A glutamate on a helix of the target, a DUF1651 domain-containing protein from an unclassified Synechococcus, meets two arginines of the starting antibody Fv. Every structure and outcome here reflects a model's prediction of the interface, and none is a laboratory measurement.

Target: MPNWDHTTQEQPLQAGRDGWLVNGDEQLLVRFSNGQSTAHGRWVVLSTYRWVRPHPPEPQSQRRMLEHNAIEAWQNMQKVGWRRCRPPVR

Starting design: VH: QVQLQQSGPRLVRPSQTLSLTCAISGDSITGVQNRWSWIRQSPSRGLEWLGRTLPYLINNNYYAVSVKSRITVNPDTSRNQFTLQLNSVTPEDTALYYCARVLVTPGGTYYIDYWGQGTLVTVSS VL: QSALTQPASVSGSPGQSITISCTGTSSVDLSNNPVSWYQQHPDKAPKVLLYDVSKRPSGVSSRFSGSKSGNTASLTISGLQAEDQADYHCSSYLRGGKWVFGGGTKLTVL

Modelled complex:
Amino acid sequence: MPNWDHTTQEQPLQAGRDGWLVNGDEQLLVRFSNGQSTAHGRWVVLSTYRWVRPHPPEPQSQRRMLEHNAIEAWQNMQKVGWRRCRPPVR
Amino acid sequence: QVQLQQSGPRLVRPSQTLSLTCAISGDSITGVQNRWSWIRQSPSRGLEWLGRTLPYLINNNYYAVSVKSRITVNPDTSRNQFTLQLNSVTPEDTALYYCARVLVTPGGTYYIDYWGQGTLVTVSS
Amino acid sequence: QSALTQPASVSGSPGQSITISCTGTSSVDLSNNPVSWYQQHPDKAPKVLLYDVSKRPSGVSSRFSGSKSGNTASLTISGLQAEDQADYHCSSYLRGGKWVFGGGTKLTVL
């Protein structure tokens, strides 16, 4: 099971914009990061990794969403088994 | 009310590609609580999970080792449906094929709560 | 070869209770994995009876109950009825999105 940071309090400017979610049952890790702003608004990039400990995360895919959709996805994913975690990079 | 409606040919010749479609009504294919799977059933192998897709994470698919080299599961979010393609079929691929929704509960547990009606696919010369 | 082992058949009379077992194999250890059960009548798709060992979805009769001890899960059907005659499949969800199934048990109500 991946470790998750139960002491980290999510800041409003980071919620669904910049952060990491992990789901051990899916063996997946998703990074939310700031994307390009366009005439339609601010975009957020979701980068999906396959993560089977002790191996490092392996990139799978990316998608982008308008910021309000990313915030909603961030909140809703945590309702169904995704947990916040620290960046896994070493 | 969620319904999964299957379609596709019932007879496929050896070495060809088996292709089935599962149309979803009463739910969105992109719901974060949903996993969309193909499962087949035959007398010799019983129920056998083949693969799944997570359309809300684009290109996030996982396949059974036994078919991994031959299988593709494709979501089509604009049509609210997903497909199965199984290449290079043999008579051992003859089975009753089901699409299915896997629900993730708020407690983080998983079960298959809706099944399609099933499509009996025969692979024969 | 099924990843989970079930008896091929069981039988009982109306009003009796029966139990169907599901035992992990070398590839699947049920002591550390969840178990779900599916009922399948002839020519019908399977229907969930239990998940997470013993939890019933809405609409499933309390006559169906489940338990797990070590590497063996059990489905118990109390007060057997003629309509309980069906195939019963155990299943487990494994990390990474994989599902495994038992070989199925045919229940005959005599």

Numbering is sequential along each chain. The glutamate is target E26, and its salt-bridge partners are heavy-chain R35 and R52. Nearby, CDR-H2 forms backbone hydrogen bonds with a target strand at S61 and R63 and rests against hydrophobic target residues L28, V30, M77 and W82. Each step is compared with the current lead, initially the starting design.

## Step 1

Problem. Heavy-chain P106 in CDR-H3 grazes target K79, and light-chain G96 in CDR-L3 shares a backbone-to-backbone hydrogen bond with target D25. How does heavy-chain P106→D + light-chain G96→L fare?

Solution. It ranks worse and is dropped. The model cannot place this variant with confidence, so there are no reliable contacts to read, and neither mutation can be blamed alone.

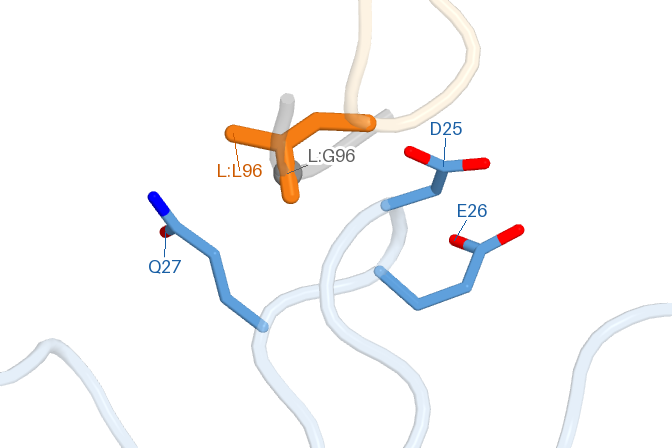
Light-chain G96→L, with the old residue gray, the new side chain orange and target D25, E26 and Q27 blue. These views use one predicted model apiece and draw its polar contacts as dashes; some don't hold up in repeat predictions, and the text doesn't count them.

## Step 2

Problem. What does light-chain G96→Y do alone, at the position that bonds to the backbone of target D25?

Solution. Computed binding goes down, and the starting design stays. No dependable pose emerges. Glycine takes little room and allows unusual backbone angles, either of which this loop may need to approach the target.

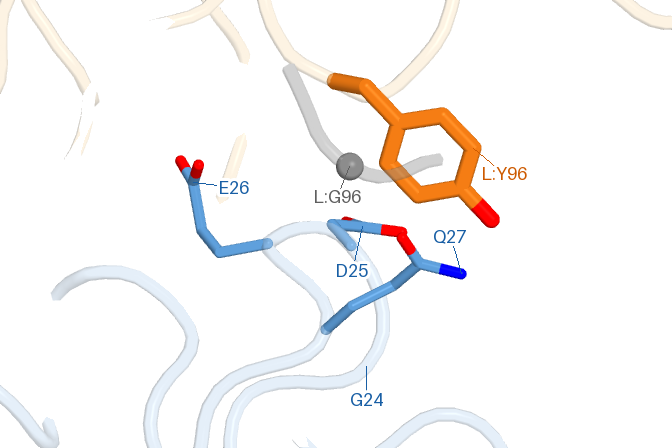
Light-chain G96→Y beside target G24, D25, E26 and Q27.

## Step 3

Problem. Heavy-chain I58 in CDR-H2 makes a backbone hydrogen bond to target S61 and leans on target R63. What follows from I58→P?

Solution. The ranking is about level, so isoleucine stays. Proline keeps both contacts, and heavy-chain Y56 gains a hydrogen bond to target W82. Since proline has no backbone NH, the bond to target S61 presumably uses its carbonyl.

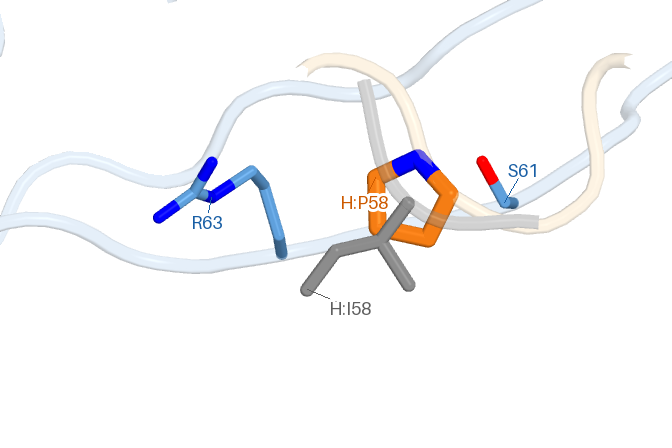
Heavy-chain I58→P with target S61 and R63.

## Step 4

Problem. Heavy-chain Y56 in CDR-H2 lies against target M77 and bonds through its backbone to target R63. How does Y56→M compare?

Solution. It is a better predicted binder and becomes the current lead. Both contacts persist. Elsewhere, heavy-chain N60 gains a hydrogen bond to target Q60, while heavy-chain R35 loses its packing against target E26. Flexible methionine may fit this hydrophobic patch more easily than a rigid ring, letting the loop settle along the strand.

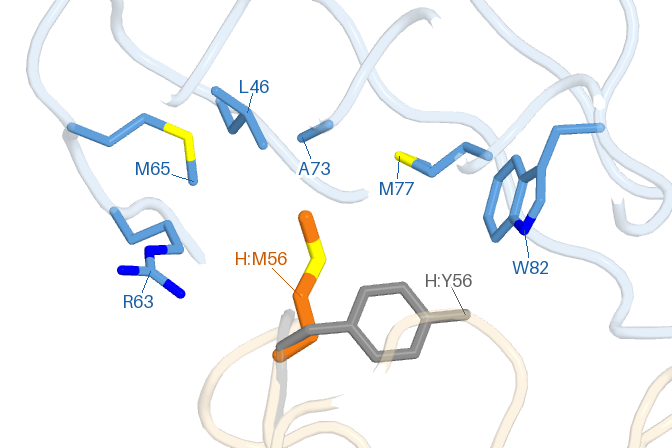
Heavy-chain Y56→M among target L46, R63, M65, A73, M77 and W82.

## Step 5

Problem. Heavy-chain I58 still contacts target S61 and R63. What happens when I58→L moves the side chain's branch point?

Solution. Computed binding hardly moves, and the mutation is not kept. Leucine holds the backbone bond to target S61 but gives up the packing against target R63, suggesting that the backbone matters more here than the side chain.

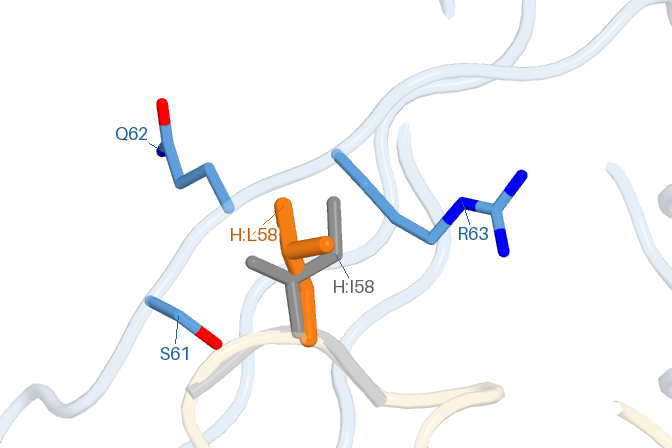
Heavy-chain I58→L along target S61, Q62 and R63.

## Step 6

Problem. Heavy-chain G31 in CDR-H1 has no lasting contact with the target. What is the effect of G31→A?

Solution. The calculation favors it, and it joins the current lead. Alanine makes no lasting contact either, but heavy-chain R35 regains its packing against target E26. The benefit is probably indirect, perhaps because alanine restricts the loop's flexibility.

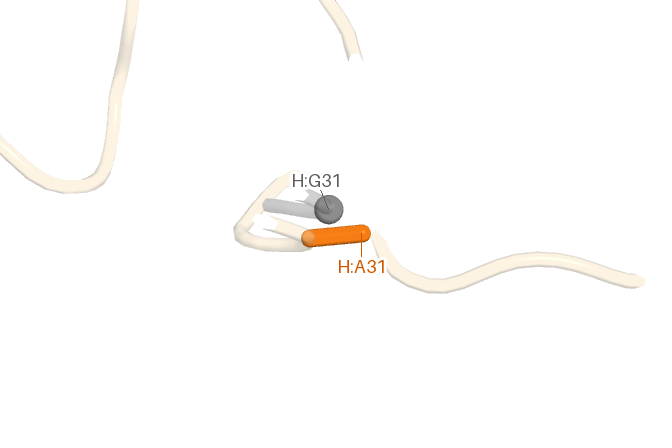
Heavy-chain G31→A, with no target residue near enough to draw.

## Step 7

Problem. Heavy-chain R35 in CDR-H1 presses against target E26 and forms a salt bridge with it. Where does R35→Y rank?

Solution. It ranks far worse and is discarded. The model finds no convincing placement. Tyrosine can donate a hydrogen bond but has no positive charge to pair with the glutamate, which is the likely cost.

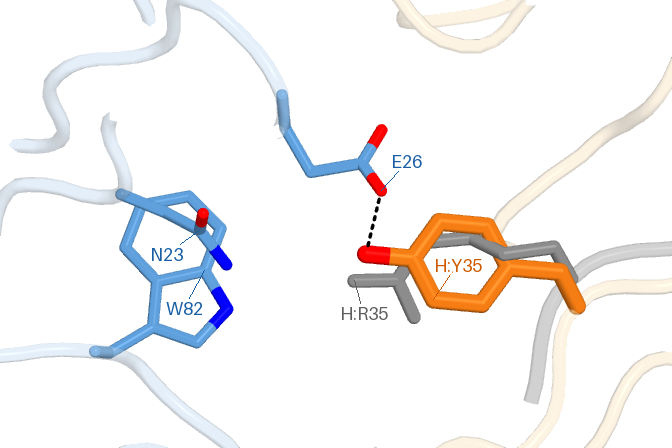
Heavy-chain R35→Y near target N23, E26 and W82.

## Step 8

Problem. Heavy-chain R35→L puts an aliphatic side chain in place of the same partner of target E26. What results?

Solution. This is a far poorer predicted binder, so arginine stays. Again the pose is uncertain. Leucine is smaller than tyrosine, so ring bulk cannot explain both results, whereas losing arginine's charge and reach could.

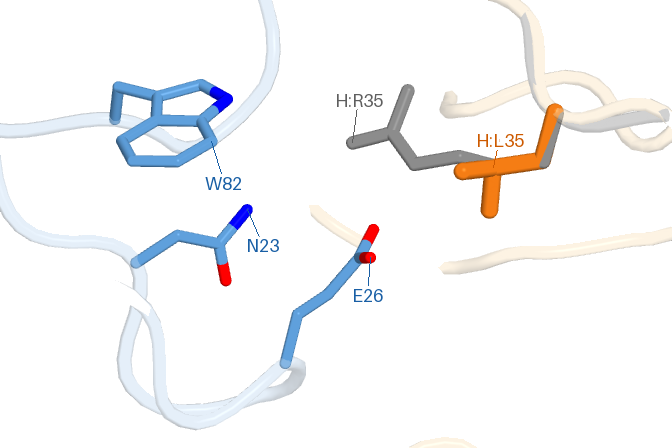
Heavy-chain R35→L laid onto the earlier design's pose, with target N23, E26 and W82.

## Step 9

Problem. Heavy-chain M56 touches target M77 and makes a backbone bond to target R63. With heavy-chain A31 now present, what does the reversal M56→Y do?

Solution. Computed binding goes down sharply, and methionine is retained. Tyrosine keeps both local contacts, but two hydrogen bonds disappear: heavy-chain N60 to target Q60, and heavy-chain Y110 to target N23. As in step 4, this side chain seems to affect how the wider interface sits.

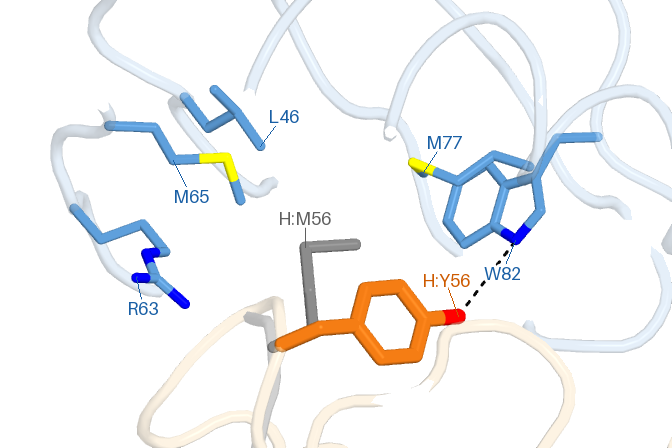
Heavy-chain M56→Y among target L46, R63, M65, M77 and W82.

## Step 10

Problem. Heavy-chain Q33 in CDR-H1 rests on target V80, and heavy-chain L57 in CDR-H2 nestles against target V30 and W82. How does Q33→V + L57→Y fare?

Solution. The pair is strongly disfavored by the calculation and set aside. The antibody adopts a different pose, with heavy-chain V33 making no regular contact and heavy-chain Y57 meeting target Q27 and V52. Tyrosine may be too large for leucine's hydrophobic niche, but the two mutations cannot be separated.

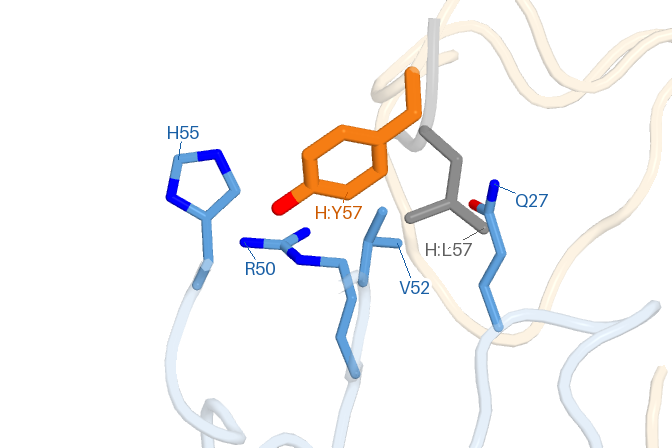
Heavy-chain L57→Y with target Q27, R50, V52 and H55, the old binder laid onto the new pose.

## Step 11

Problem. Heavy-chain L54 in CDR-H2 brushes target E26 and L28, while heavy-chain G108 in CDR-H3 skims target D25 and G81. What comes of L54→V + G108→I?

Solution. The variant ranks far worse, leaving the current lead in place. In an altered pose, heavy-chain V54 has no consistent partner and heavy-chain I108 lies against target R63. Added bulk at the glycine could force the move, though neither mutation is tested alone.

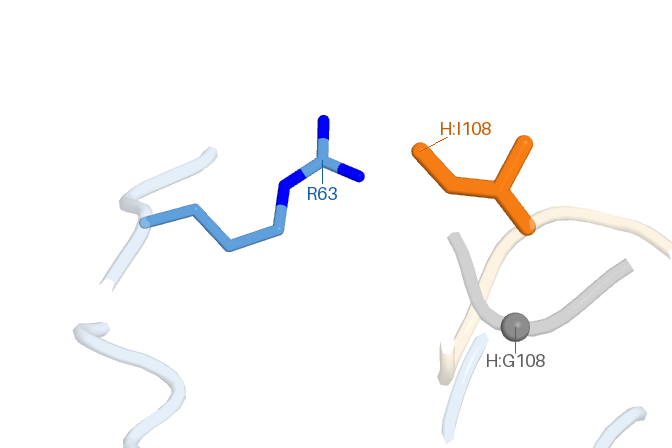
Heavy-chain G108→I with target R63, the old binder laid onto the new pose.

## Step 12

Problem. In the current lead, light-chain Y93 in CDR-L3 only just reaches target E26, and heavy-chain L54 lightly touches target E26 and L28. What does heavy-chain L54→F + light-chain Y93→R do?

Solution. Computed binding goes up, and both mutations are carried forward. Light-chain R93 adds a third salt bridge to target E26, heavy-chain F54 grazes target W82, and light-chain R95 loses its packing against target Q27. The new charge pair is a plausible contributor, but the gain belongs to the two mutations together.

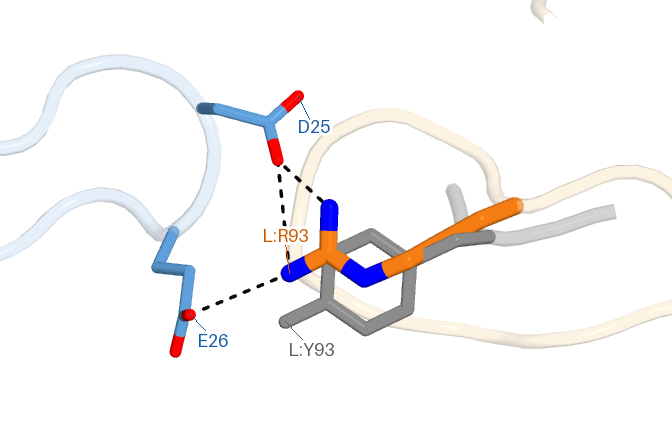
Light-chain Y93→R beside target D25 and E26.

## Step 13

Problem. Three arginines now surround target E26, with heavy-chain R35 supplying both packing and a salt bridge. How does R35→T compare?

Solution. It is a much poorer predicted binder and is rejected. Threonine makes no sustained target contact, and heavy-chain N59 loses a backbone bond to target Q60. Short and neutral, threonine apparently leaves a gap that the other arginines cannot cover.

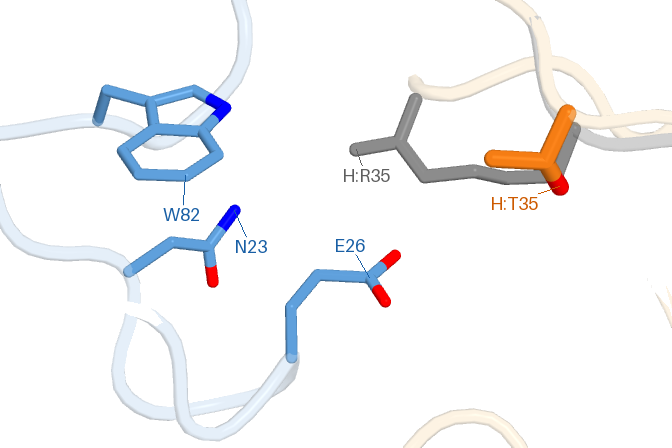
Heavy-chain R35→T near target N23, E26 and W82.

## Step 14

Problem. Heavy-chain V32 in CDR-H1 sits on a target helix at N76 and M77. What does the extra carbon of V32→I change?

Solution. The calculation has no clear preference, so valine stays. Isoleucine keeps both contacts and also reaches target A73. Valine may already supply most of the useful packing.

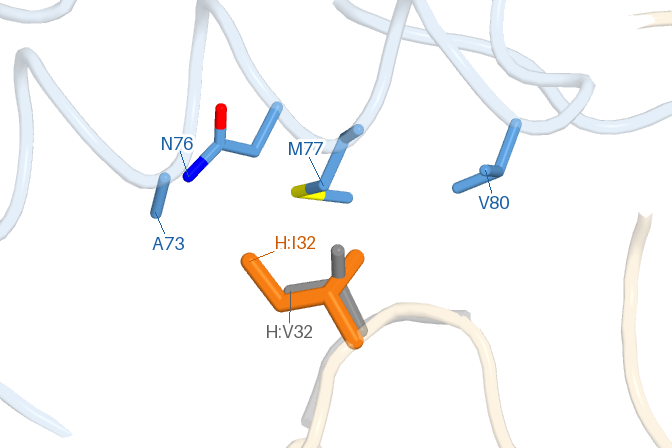
Heavy-chain V32→I with target A73, N76, M77 and V80.

## Step 15

Problem. Heavy-chain M56 contacts target M77 and R63, and light-chain G96 bonds to the backbone of target D25. Where does heavy-chain M56→A + light-chain G96→N rank?

Solution. It ranks far worse, and neither mutation is kept. Alanine retains the backbone bond to target R63 but loses target M77. Asparagine trades glycine's bond for glancing contacts with target D25, E26, Q27 and R50. Heavy-chain I58 also loses its bond to target S61 and its packing against target R63, and heavy-chain R35 its packing against target E26. Either mutation, or both, could loosen the interface.

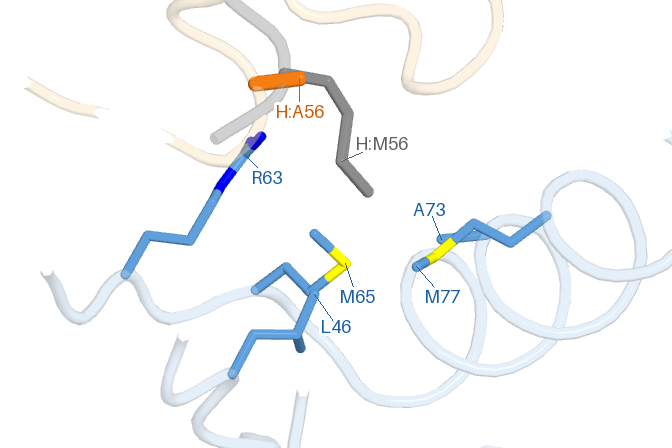
Heavy-chain M56→A among target L46, R63, M65, A73 and M77.

## Step 16

Problem. Heavy-chain M56→D replaces the residue that lies against target M77 and bonds to target R63. What follows?

Solution. The calculation strongly disfavors it, and the current lead stands. Aspartate merely brushes target R63, and the heavy chain rearranges: its F54, L57 and I58 gain packing against target L28, A73 and M77, respectively, while its Q33, R35 and L57 lose packing against target V80, E26 and V30. A short, charged side chain probably suits this hydrophobic patch poorly, even with an arginine nearby.

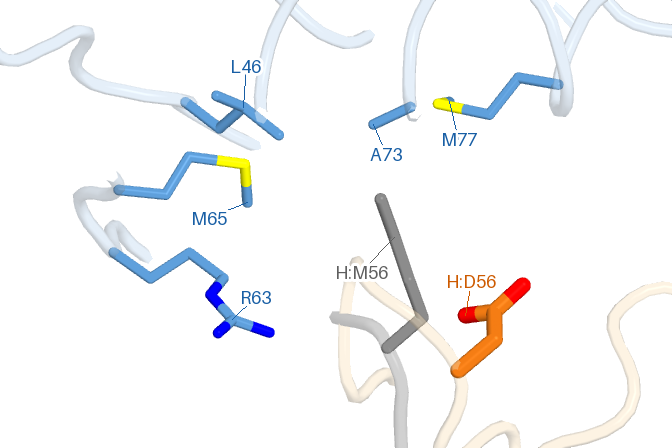
Heavy-chain M56→D among target L46, R63, M65, A73 and M77.

## Step 17

Problem. Light-chain R93 forms a salt bridge with target E26. What is the effect of R93→K?

Solution. Predicted binding is essentially unchanged, and arginine stays. Lysine forms a hydrogen bond to the backbone of target D25 instead of the bridge. Light-chain R95 regains target Q27, while heavy-chain R35 loses its packing against target E26 and heavy-chain Y110 its bond to target N23. The third salt bridge thus appears replaceable.

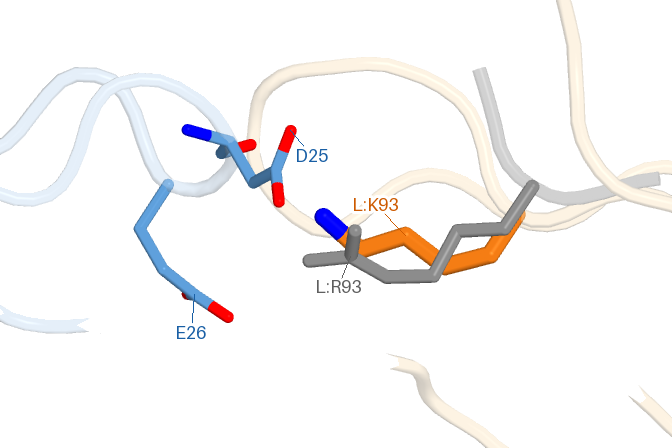
Light-chain R93→K beside target D25 and E26.

## What the target wants

The best design overall comes from step 12 and is a far better predicted binder than the start, with a confidently modelled interface. It carries heavy-chain G31→A + L54→F + Y56→M and light-chain Y93→R.

Final design: VH: QVQLQQSGPRLVRPSQTLSLTCAISGDSITAVQNRWSWIRQSPSRGLEWLGRTFPMLINNNYYAVSVKSRITVNPDTSRNQFTLQLNSVTPEDTALYYCARVLVTPGGTYYIDYWGQGTLVTVSS VL: QSALTQPASVSGSPGQSITISCTGTSSVDLSNNPVSWYQQHPDKAPKVLLYDVSKRPSGVSSRFSGSKSGNTASLTISGLQAEDQADYHCSSRLRGGKWVFGGGTKLTVL

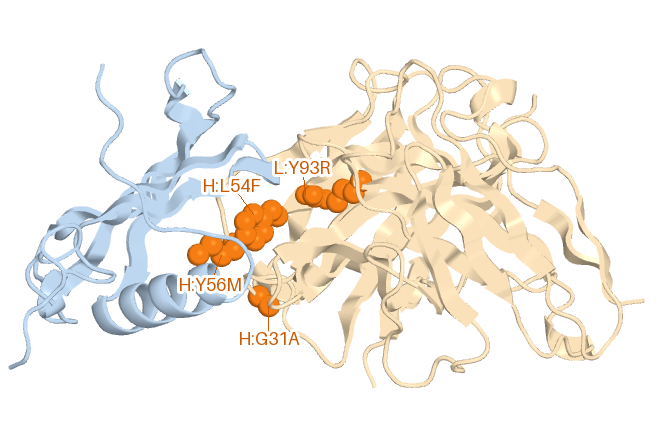
The whole final complex, with the target pale blue, the binder pale orange and side chains that differ from the start as orange spheres.

The predictions favor positive charge around target E26, above all arginine at heavy-chain 35, where tyrosine, leucine and threonine all rank far worse. Heavy-chain R52 and Y110 also engage the glutamate, though neither is varied, and light-chain 93 accepts arginine or lysine.

On the hydrophobic patch, they favor flexible, nonpolar methionine at heavy-chain 56 over tyrosine or aspartate. Beside it, heavy-chain 32 takes valine or isoleucine, and heavy-chain L57 covers target V30 and W82. Along the target strand, heavy-chain 58 keeps its backbone bond as isoleucine, leucine or proline. Away from direct contact, alanine is preferred to glycine at heavy-chain 31.

The predictions argue against enlarging light-chain G96, whose backbone meets target D25. They also suggest caution with added bulk at heavy-chain L57 and G108, although that evidence comes only from paired mutations.